# Nanobody substitutions against a methyltransferase-like protein

The target was methyltransferase-like protein 27-like, from Astacidea.

Target sequence (possibly a single domain): MFTDTYDVVVVSGAMCEGHVPVRGIDDMVRVTKPGGLVVISMRLEFLETVEEYRNRLEPHMNQLEQKGVWHKVARTVVPGYYCGKEGVVFSYRVV

Starting nanobody, numbered sequentially along the chain: QVQLVESGGGLVQPGRSLRLSCAASGYTPDIYRMAWYRQAPGKQRELVASIRGDKYHNYADSVKGRFTISRDNGKNTVYLQMNSLKPEDTAVYYCNVDFDDYWGQGTQVTVSS

Computed backbone of the complex, before any changes:
């Protein structure tokens, strides 16, 4: 497993049913250098409609922040992300 | 099967030193991140120091220059050397590994004259 390799990790379009699980966040952190940035974009509605993410994904992100693993830079809702549906972009700085 | 055992705490006078140890067992052999946290009565648990791999160290501002985190090569053991202890360092100290939400019993450090 590669660790502390990238200055920026971008995950776009992979946060959906049957794809990247919540624990995949841990791998994103492991491959990102301290001081590096993790950027995740996904459909906003999947935070509530995908069982893997509902009540799990954002709580896990928040837990890692409380533990000092990374810090939230932004959570931005984006109109017109996919077929007129809203998206959300998470930006986190790894410690 | 997973076990975190903190040790090395005690009652010491201000200005003295303590060395904390944490042995992690039941984890996979590839523990990447190890860290020390502390919790004083009525306060939230806070990060004190962390080590990623064998070279990236991070410290809370309140302990920089006084505390040193290290780990034993070939073992899942992390240490916290605490020098120039102050009453404000009084807390239960916990170790944590990788991204787990498992916490041991901790070890009490009390700094009082």
């Amino acid at each position: 497993m590669f660790t502390d390799t990238y200055d920026v990790v971008v995950v776009s379009g992979a946060m959906c049913e049957g794809h990247v699980p919540v624990r995949g966040i841990d791998d994103m952190v492991r491959v990102t250098k301290p001081g590096g940035l993790v950027v995740i974009s996904m459909r906003l509605e999947f935070l509530e409609t995908v069982e893997e993410y509902r009540n799990r994904l954002e709580p896990h992100m928040n837990q890692l922040e409380q533990k000092g693993v990374w810090h939230k830079v932004a959570r931005t809702v984006v109109p017109g992300y996919y077929c007129g549906k809203e998206g959300v972009v998470f930006s986190y700085r790894v410690v | 099967q997973v076990q975190l055992v903190e040790s090395g705490g005690g009652l010491v006078q201000p200005g003295r030193s303590l060395r904390l140890s944490c042995a992690a067992s039941g984890y996979t052999p590839d523990i990447y991140r190890m860290a020390w946290y502390r919790q004083a009565p009525g306060k939230q648990r806070e990060l004190v120091a962390s080590i990623r791999g064998d070279k990236y160290h991070n410290y809370a501002d309140s302990v920089k220059g006084r505390f040193t985190i290290s780990r034993d090569n070939g073992k899942n053991t992390v240490y916290l050397q605490m020098n120039s202890l102050k009453p404000e360092d009084t807390a239960v100290y916990y170790c944590n590994v990788d991204f787990d939400d498992y916490w041991g019993q901790g070890t009490q450090v009390t700094v009082s004259s």

Every structure and binding outcome here came from computation, and none from measurement.

## Trial 1: Arg52Ser + Tyr56Asp

This CDR2 pair was predicted to destabilize the complex greatly, so the starting nanobody remained the working design. Arg52 had formed a salt bridge with target Asp4 and hydrogen bonds to the target backbone at Val29, Thr32 and Val95. Tyr56 had lain against target Asp4 and Pro34. The variant had no reliable pose, but serine probably lacked the reach to replace arginine, and the new aspartate may have repelled Asp4.

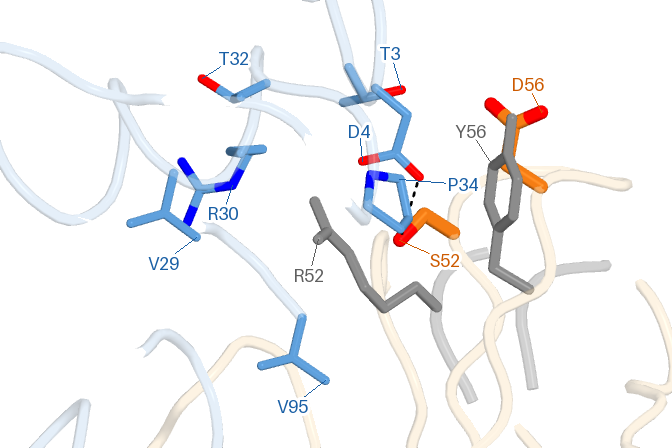
Arg52Ser + Tyr56Asp near target Asp4, Val29, Thr32, Pro34 and Val95, with old side chains gray, new ones orange and target residues blue. These views use one predicted model apiece and draw its polar contacts as dashes; only those that persist from model to model count as bonds in the text.

## Trial 2: Tyr32Glu + Arg33Glu

These CDR1 substitutions made a far poorer predicted binder and were discarded. Tyr32 had rested on target Thr3 and Asp4, hydrogen-bonding to the latter, while Arg33 had bonded to the backbone of target Lys67. No dependable placement emerged. The pair plausibly suffered from exchanging a ring and a backbone hydrogen-bond donor for acids, one of them beside Asp4.

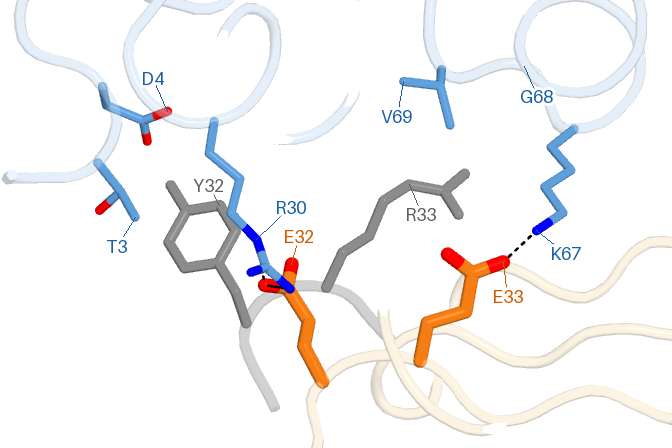
Tyr32Glu + Arg33Glu with target Thr3, Asp4 and Lys67.

## Trial 3: Asn58Asp + Asp100Gln

Predicted binding weakened with Asn58Asp in CDR2 and Asp100Gln in CDR3, and neither was kept. Asn58 had touched target Val95, a nonpolar neighbour poorly suited to a charge. Asp100 had bonded to target Lys67 through its own backbone, which glutamine could in principle also do. With the pose uncertain, the loss could not be assigned to either substitution.

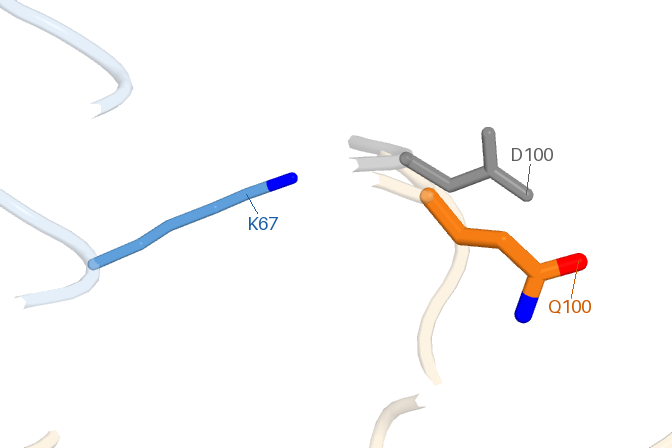
Asp100Gln beside target Lys67.

## Trial 4: Gly53Ile + Asp100Glu

Gly53Ile in CDR2 and Asp100Glu in CDR3 left predicted stability about the same, and the working design stood. Like the glycine, Ile53 made no lasting contact. Glu100 kept the backbone bond to target Lys67 and reached target Arg23 for a salt bridge.

Changes in CDR2 may have offset that gain. Arg52 now packed against target Asp4 but lost its bonds to target Val29 and Thr32. Tyr56 slipped off Asp4, and the nanobody's Asp54 came close to that like-charged residue.

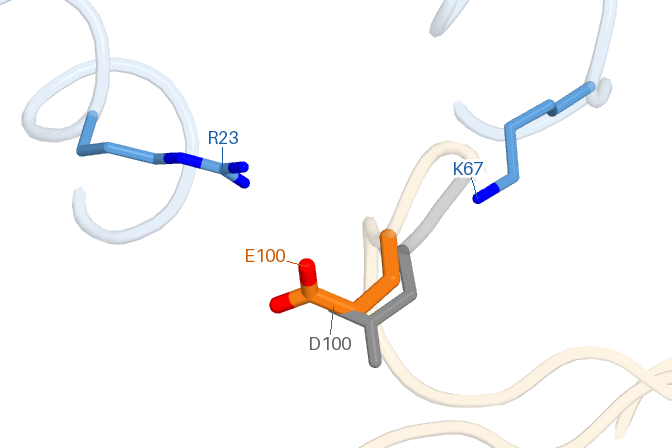
Asp100Glu with target Arg23 and Lys67.

## Trial 5: Asn96Glu + Asp100Tyr

A much poorer predicted binder resulted from this CDR3 pair, which was dropped. Asn96 and the backbone of Asp100 had both hydrogen-bonded to target Lys67. Glutamate might have been expected to suit a lysine, yet the variant could not be placed with confidence. Its extra length, or the bulk of tyrosine, may have disturbed the fit.

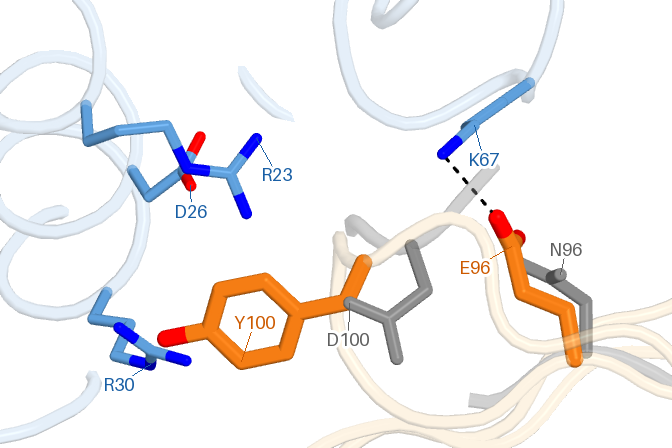
Asn96Glu + Asp100Tyr near target Arg23, Arg30 and Lys67.

## Trial 6: Tyr56Trp + Phe99Trp

Tryptophans at CDR2 position 56 and CDR3 position 99 were predicted to destabilize the complex severely and were rejected. Phe99 had nestled among target Asp26, Val29, Arg30, Leu64 and Val69, a largely helical patch with a hydrophobic centre. Tyr56 had covered target Asp4 and Pro34. No trustworthy pose was found, perhaps because one or both sites lacked room for a larger ring.

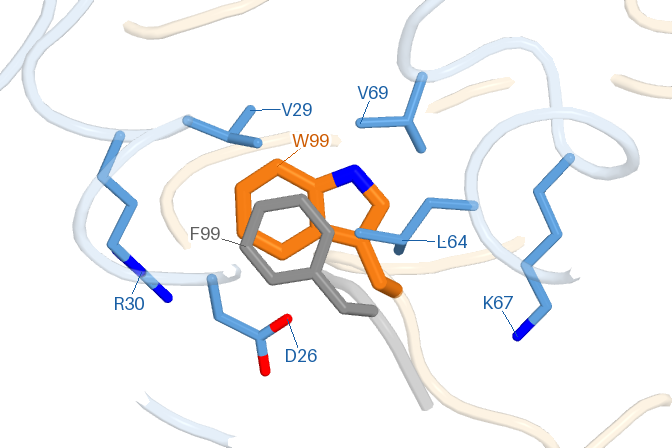
Phe99Trp among target Asp26, Val29, Arg30, Leu64 and Val69.

## Trial 7: Arg52Ile + Asp98Tyr

Combining Arg52Ile in CDR2 with Asp98Tyr in CDR3 gave a far poorer predicted binder, which was set aside. Asp98 had only grazed target Arg30 and Lys67. Arg52 had more to lose, since isoleucine can neither pair with target Asp4 nor donate side-chain hydrogen bonds. That was the likelier cause, although the unresolved pose left a role for Tyr98 open.

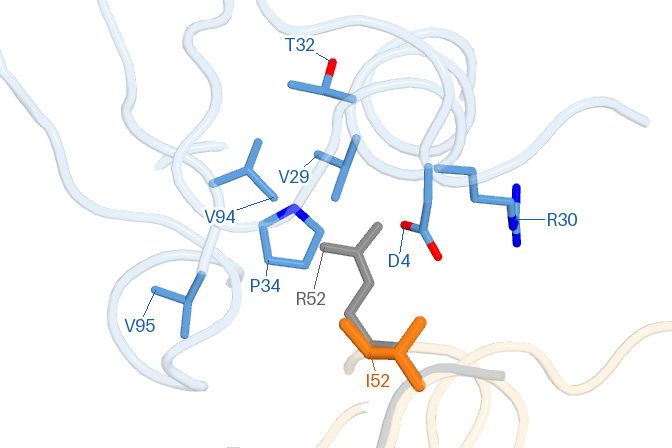
Arg52Ile laid onto the working design's pose, near target Asp4, Val29, Thr32 and Val95.

## Trial 8: Tyr32Lys + Tyr56His

Replacing these CDR1 and CDR2 tyrosines was predicted to destabilize the complex, so both stayed. Each ring had leaned on target Asp4. Lysine offered a complementary charge, but the variant found no convincing pose. Ring packing may have been worth more here than charge, with lysine offering no flat face and histidine a smaller one.

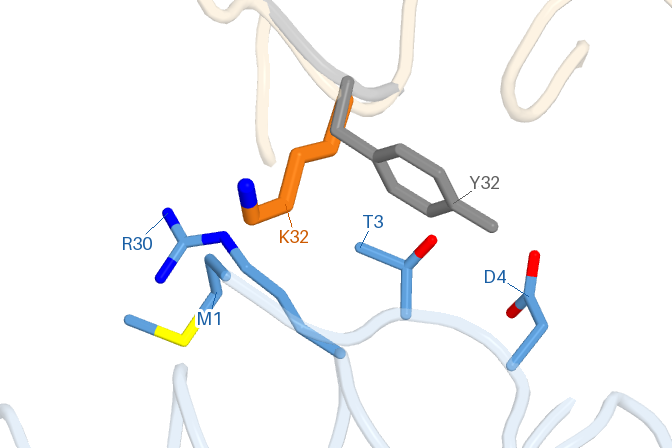
Tyr32Lys overlaid on the working design's pose, with target Thr3, Asp4 and Arg30.

## Trial 9: Tyr32Lys + Arg52Tyr

With Tyr32Lys in CDR1 joined by Arg52Tyr in CDR2, predicted binding fell sharply, and the working design was unchanged. The pose was again uncertain. Tyrosine's neutral hydroxyl probably could not replace arginine's salt bridge to target Asp4 and its bonds to the target backbone. A lysine at position 32 evidently did not compensate.

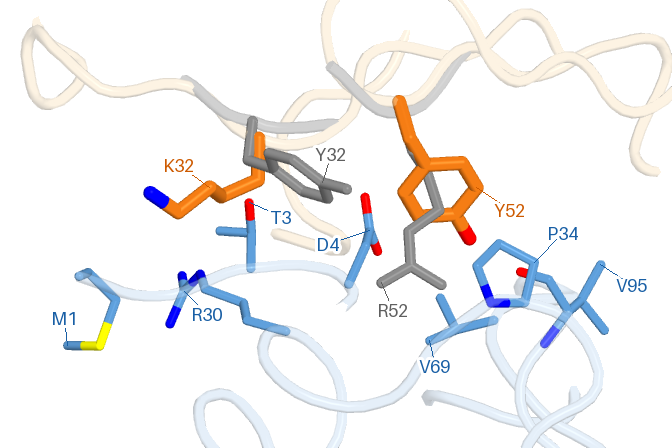
Tyr32Lys + Arg52Tyr superposed on the working design's pose, near target Thr3, Asp4, Pro34 and Val95.

## Trial 10: Tyr32Phe + Asp54Gly

Tyr32Phe in CDR1 and Asp54Gly in CDR2 were predicted to stabilize the complex, and this variant became the working design. Phe32 gave up the hydrogen bond to target Asp4 but still packed against it and Thr3, and also met target Arg30. Elsewhere, Arg52 lost its bond to target Val95, and nanobody Asp101 stopped packing against target Gln63.

Position 54 had no persistent contact before or after, though removing its charge may have eased repulsion from Asp4. The tyrosine hydroxyl appeared dispensable, but neither substitution could be credited alone.

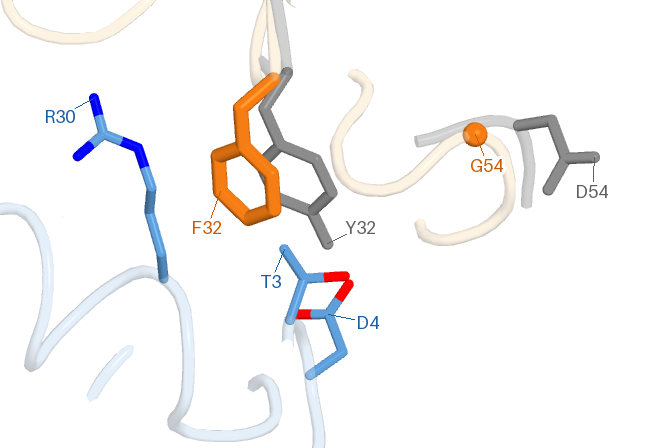
Tyr32Phe + Asp54Gly with target Thr3, Asp4 and Arg30.

## Trial 11: Asn96Asp + Asp100Glu

This CDR3 pair was about as good a predicted binder as the working design and was not adopted. Asp96 turned the hydrogen bond with target Lys67 into a salt bridge. Glu100 kept its backbone bond to Lys67, this time without pairing with target Arg23. Nanobody Asp101 traded its hydrogen bond to target Gln63 for packing. As in trial 4, a new salt bridge brought no net gain, possibly because charged groups must shed water to pair.

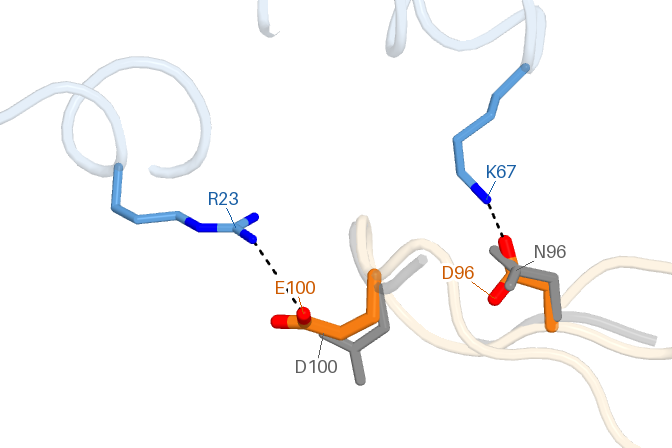
Asn96Asp + Asp100Glu with target Arg23 and Lys67.

## Trial 12: Phe32Met + Phe99Arg

The complex was predicted to be much less stable with Phe32Met in CDR1 and Phe99Arg in CDR3, and both were abandoned. Methionine removed the ring from target Thr3, Asp4 and Arg30. Arginine put a charge where Phe99 had met target Val29, Leu64 and Val69. Burying that charge would probably be costly, though no firm pose was available to confirm it.

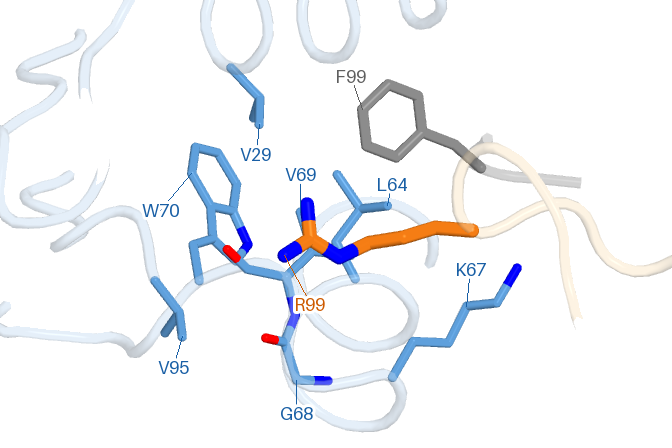
Phe99Arg laid onto the working design's pose, among target Val29, Leu64, Lys67 and Val69.

## Trial 13: Phe32Arg + Gly53Leu

Phe32Arg in CDR1 with Gly53Leu in CDR2 made a far poorer predicted binder and went no further. Its placement was unreliable. Arginine might have paired with target Asp4, but it replaced a packed ring and risked repelling target Arg30. Gly53 had only brushed Asp4, and isoleucine had been tolerated there in trial 4, so bulk at position 53 was not an obvious explanation.

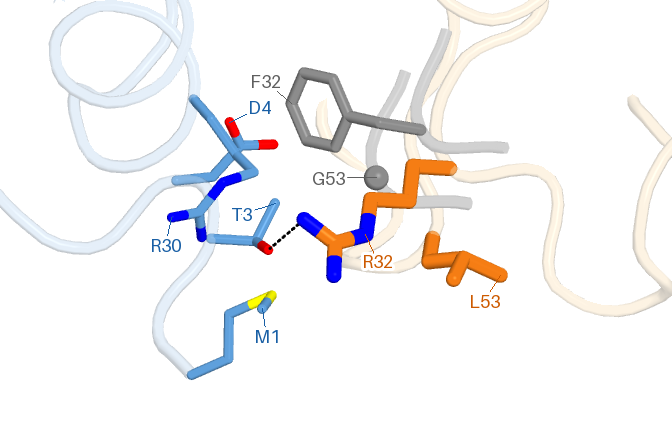
Phe32Arg + Gly53Leu near target Thr3, Asp4 and Arg30.

## Trial 14: Pro29Gly + Phe99Leu

Pro29Gly in CDR1 and Phe99Leu in CDR3 made a far better predicted binder, which became the working design. Leu99 kept the packing against target Asp26, Val29, Leu64 and Val69, released Arg30, and added a hydrogen bond from its own backbone to target Lys67. Arg52 gained a bond to the backbone of target Arg30. Meanwhile, Phe32 left target Asp4, and Arg33 lost its bond to Lys67.

The smaller leucine may have let CDR3 settle more snugly. Nanobody position 29 made no stable contact in either form, but glycine could have relaxed CDR1, so the gain belonged to the pair.

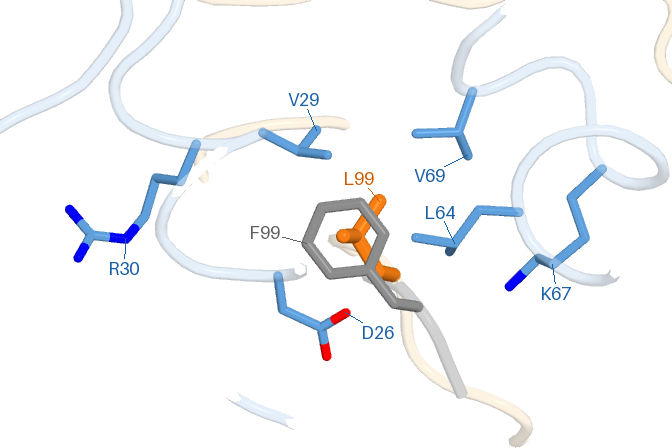
Phe99Leu among target Asp26, Val29, Leu64, Lys67 and Val69.

## Trial 15: Gly53Val + Asp100Tyr

Gly53Val in CDR2 plus Asp100Tyr in CDR3 was predicted to destabilize the complex markedly and was not retained. Val53 lost glycine's faint contact with target Asp4, while Tyr100 preserved the backbone bond to target Lys67. Framework Trp103 no longer packed against Lys67. These modest changes did not fully explain so large a drop, though losing an acid near the target's basic residues may have contributed.

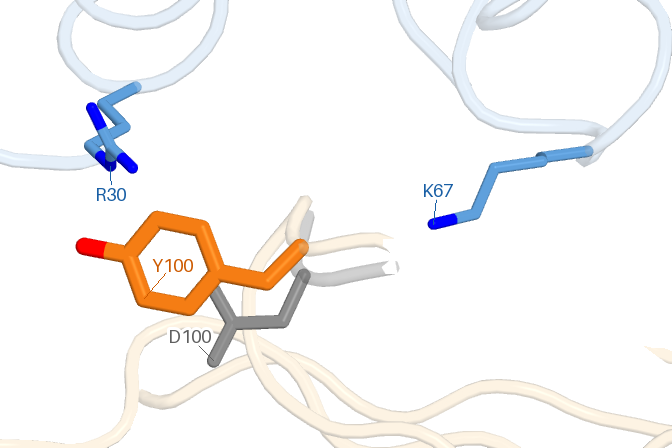
Asp100Tyr with target Arg30 and Lys67.

## Trial 16: Gly53Lys + Tyr56Ile

These CDR2 substitutions yielded a much poorer predicted binder, leaving the working design in place. Lys53 formed no lasting contact, although the glycine had been close to target Asp4. Ile56 still touched target Pro34 but no longer covered Asp4. Reduced packing may have mattered, but that contact had also vanished in trial 4 without a net penalty, so it was at best a partial explanation.

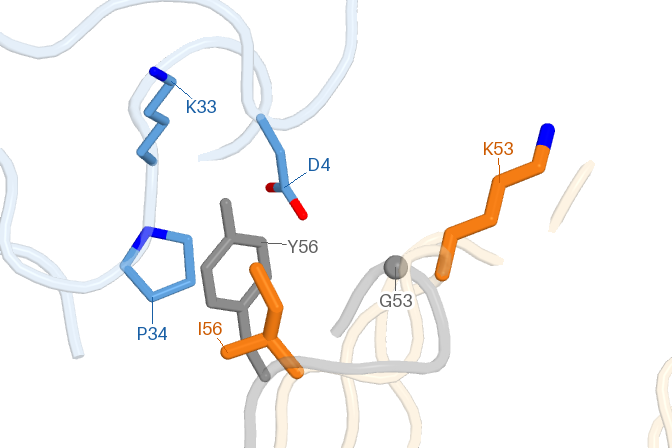
Gly53Lys + Tyr56Ile with target Asp4, Lys33 and Pro34.

## Trial 17: Arg52Asn + Asp100Trp

Predicted stability dropped steeply with Arg52Asn in CDR2 and Asp100Trp in CDR3, and the pair was rejected. Arg52 had paired with target Asp4, lain against Pro34 and bonded to the target backbone at Val29, Arg30 and Thr32. Asparagine was probably too short to span that site, and it lacked the charge. Tryptophan may also have disturbed position 100's backbone bond to target Lys67, but no credible pose emerged.

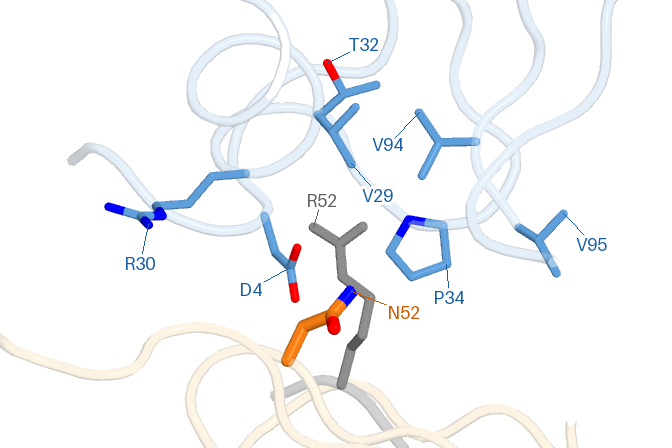
Arg52Asn near target Asp4, Val29, Arg30, Thr32 and Pro34.

## The final design and what the target favoured

The best design came from trial 14 and carried Pro29Gly + Tyr32Phe + Asp54Gly + Phe99Leu. It was a far better predicted binder than the starting nanobody, with a confidently modelled interface.

Final sequence: QVQLVESGGGLVQPGRSLRLSCAASGYTGDIFRMAWYRQAPGKQRELVASIRGGKYHNYADSVKGRFTISRDNGKNTVYLQMNSLKPEDTAVYYCNVDLDDYWGQGTQVTVSS

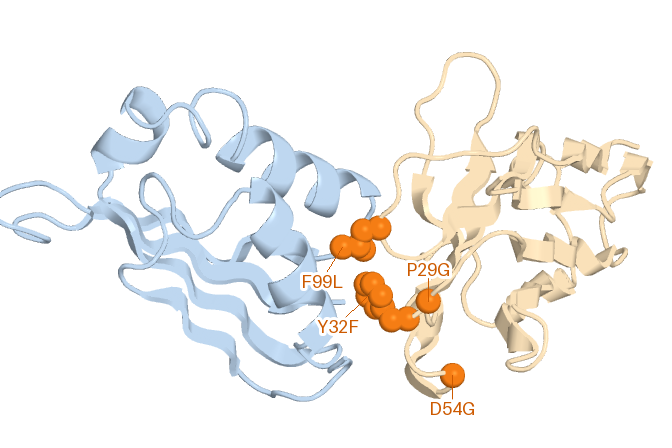
The whole final complex, with the target pale blue, the nanobody pale orange and side chains that differ from the start as orange spheres.

Around target Asp4, the predictions favoured a long, positive hydrogen-bond donor flanked by aromatic rings. Nanobody Arg52 supplied the salt bridge and bonds to the target backbone, and every variant lacking it fared far worse. Phe32 rested on target Thr3 and Arg30, Tyr56 on Asp4 and Pro34, and neutral Asn58 on Val95.

At nanobody position 99, the predictions favoured a moderately sized hydrophobic side chain against target Val29, Leu64 and Val69, with leucine in the best design. Target Lys67 was held by hydrogen bonds from Tyr37, Asn96 and the backbones of Leu99 and Asp100, and by packing from Tyr37 and Trp103. Asparagine or aspartate suited position 96, and either acid suited position 100.

Since substitutions were always paired, single-position preferences remained inferences. The predictions argued against replacing Arg52 or Tyr56, removing the ring at position 32, putting tryptophan or arginine at 99, or putting an aromatic at 100. Larger side chains at 53 never gave a net gain, and neither did extra salt bridges.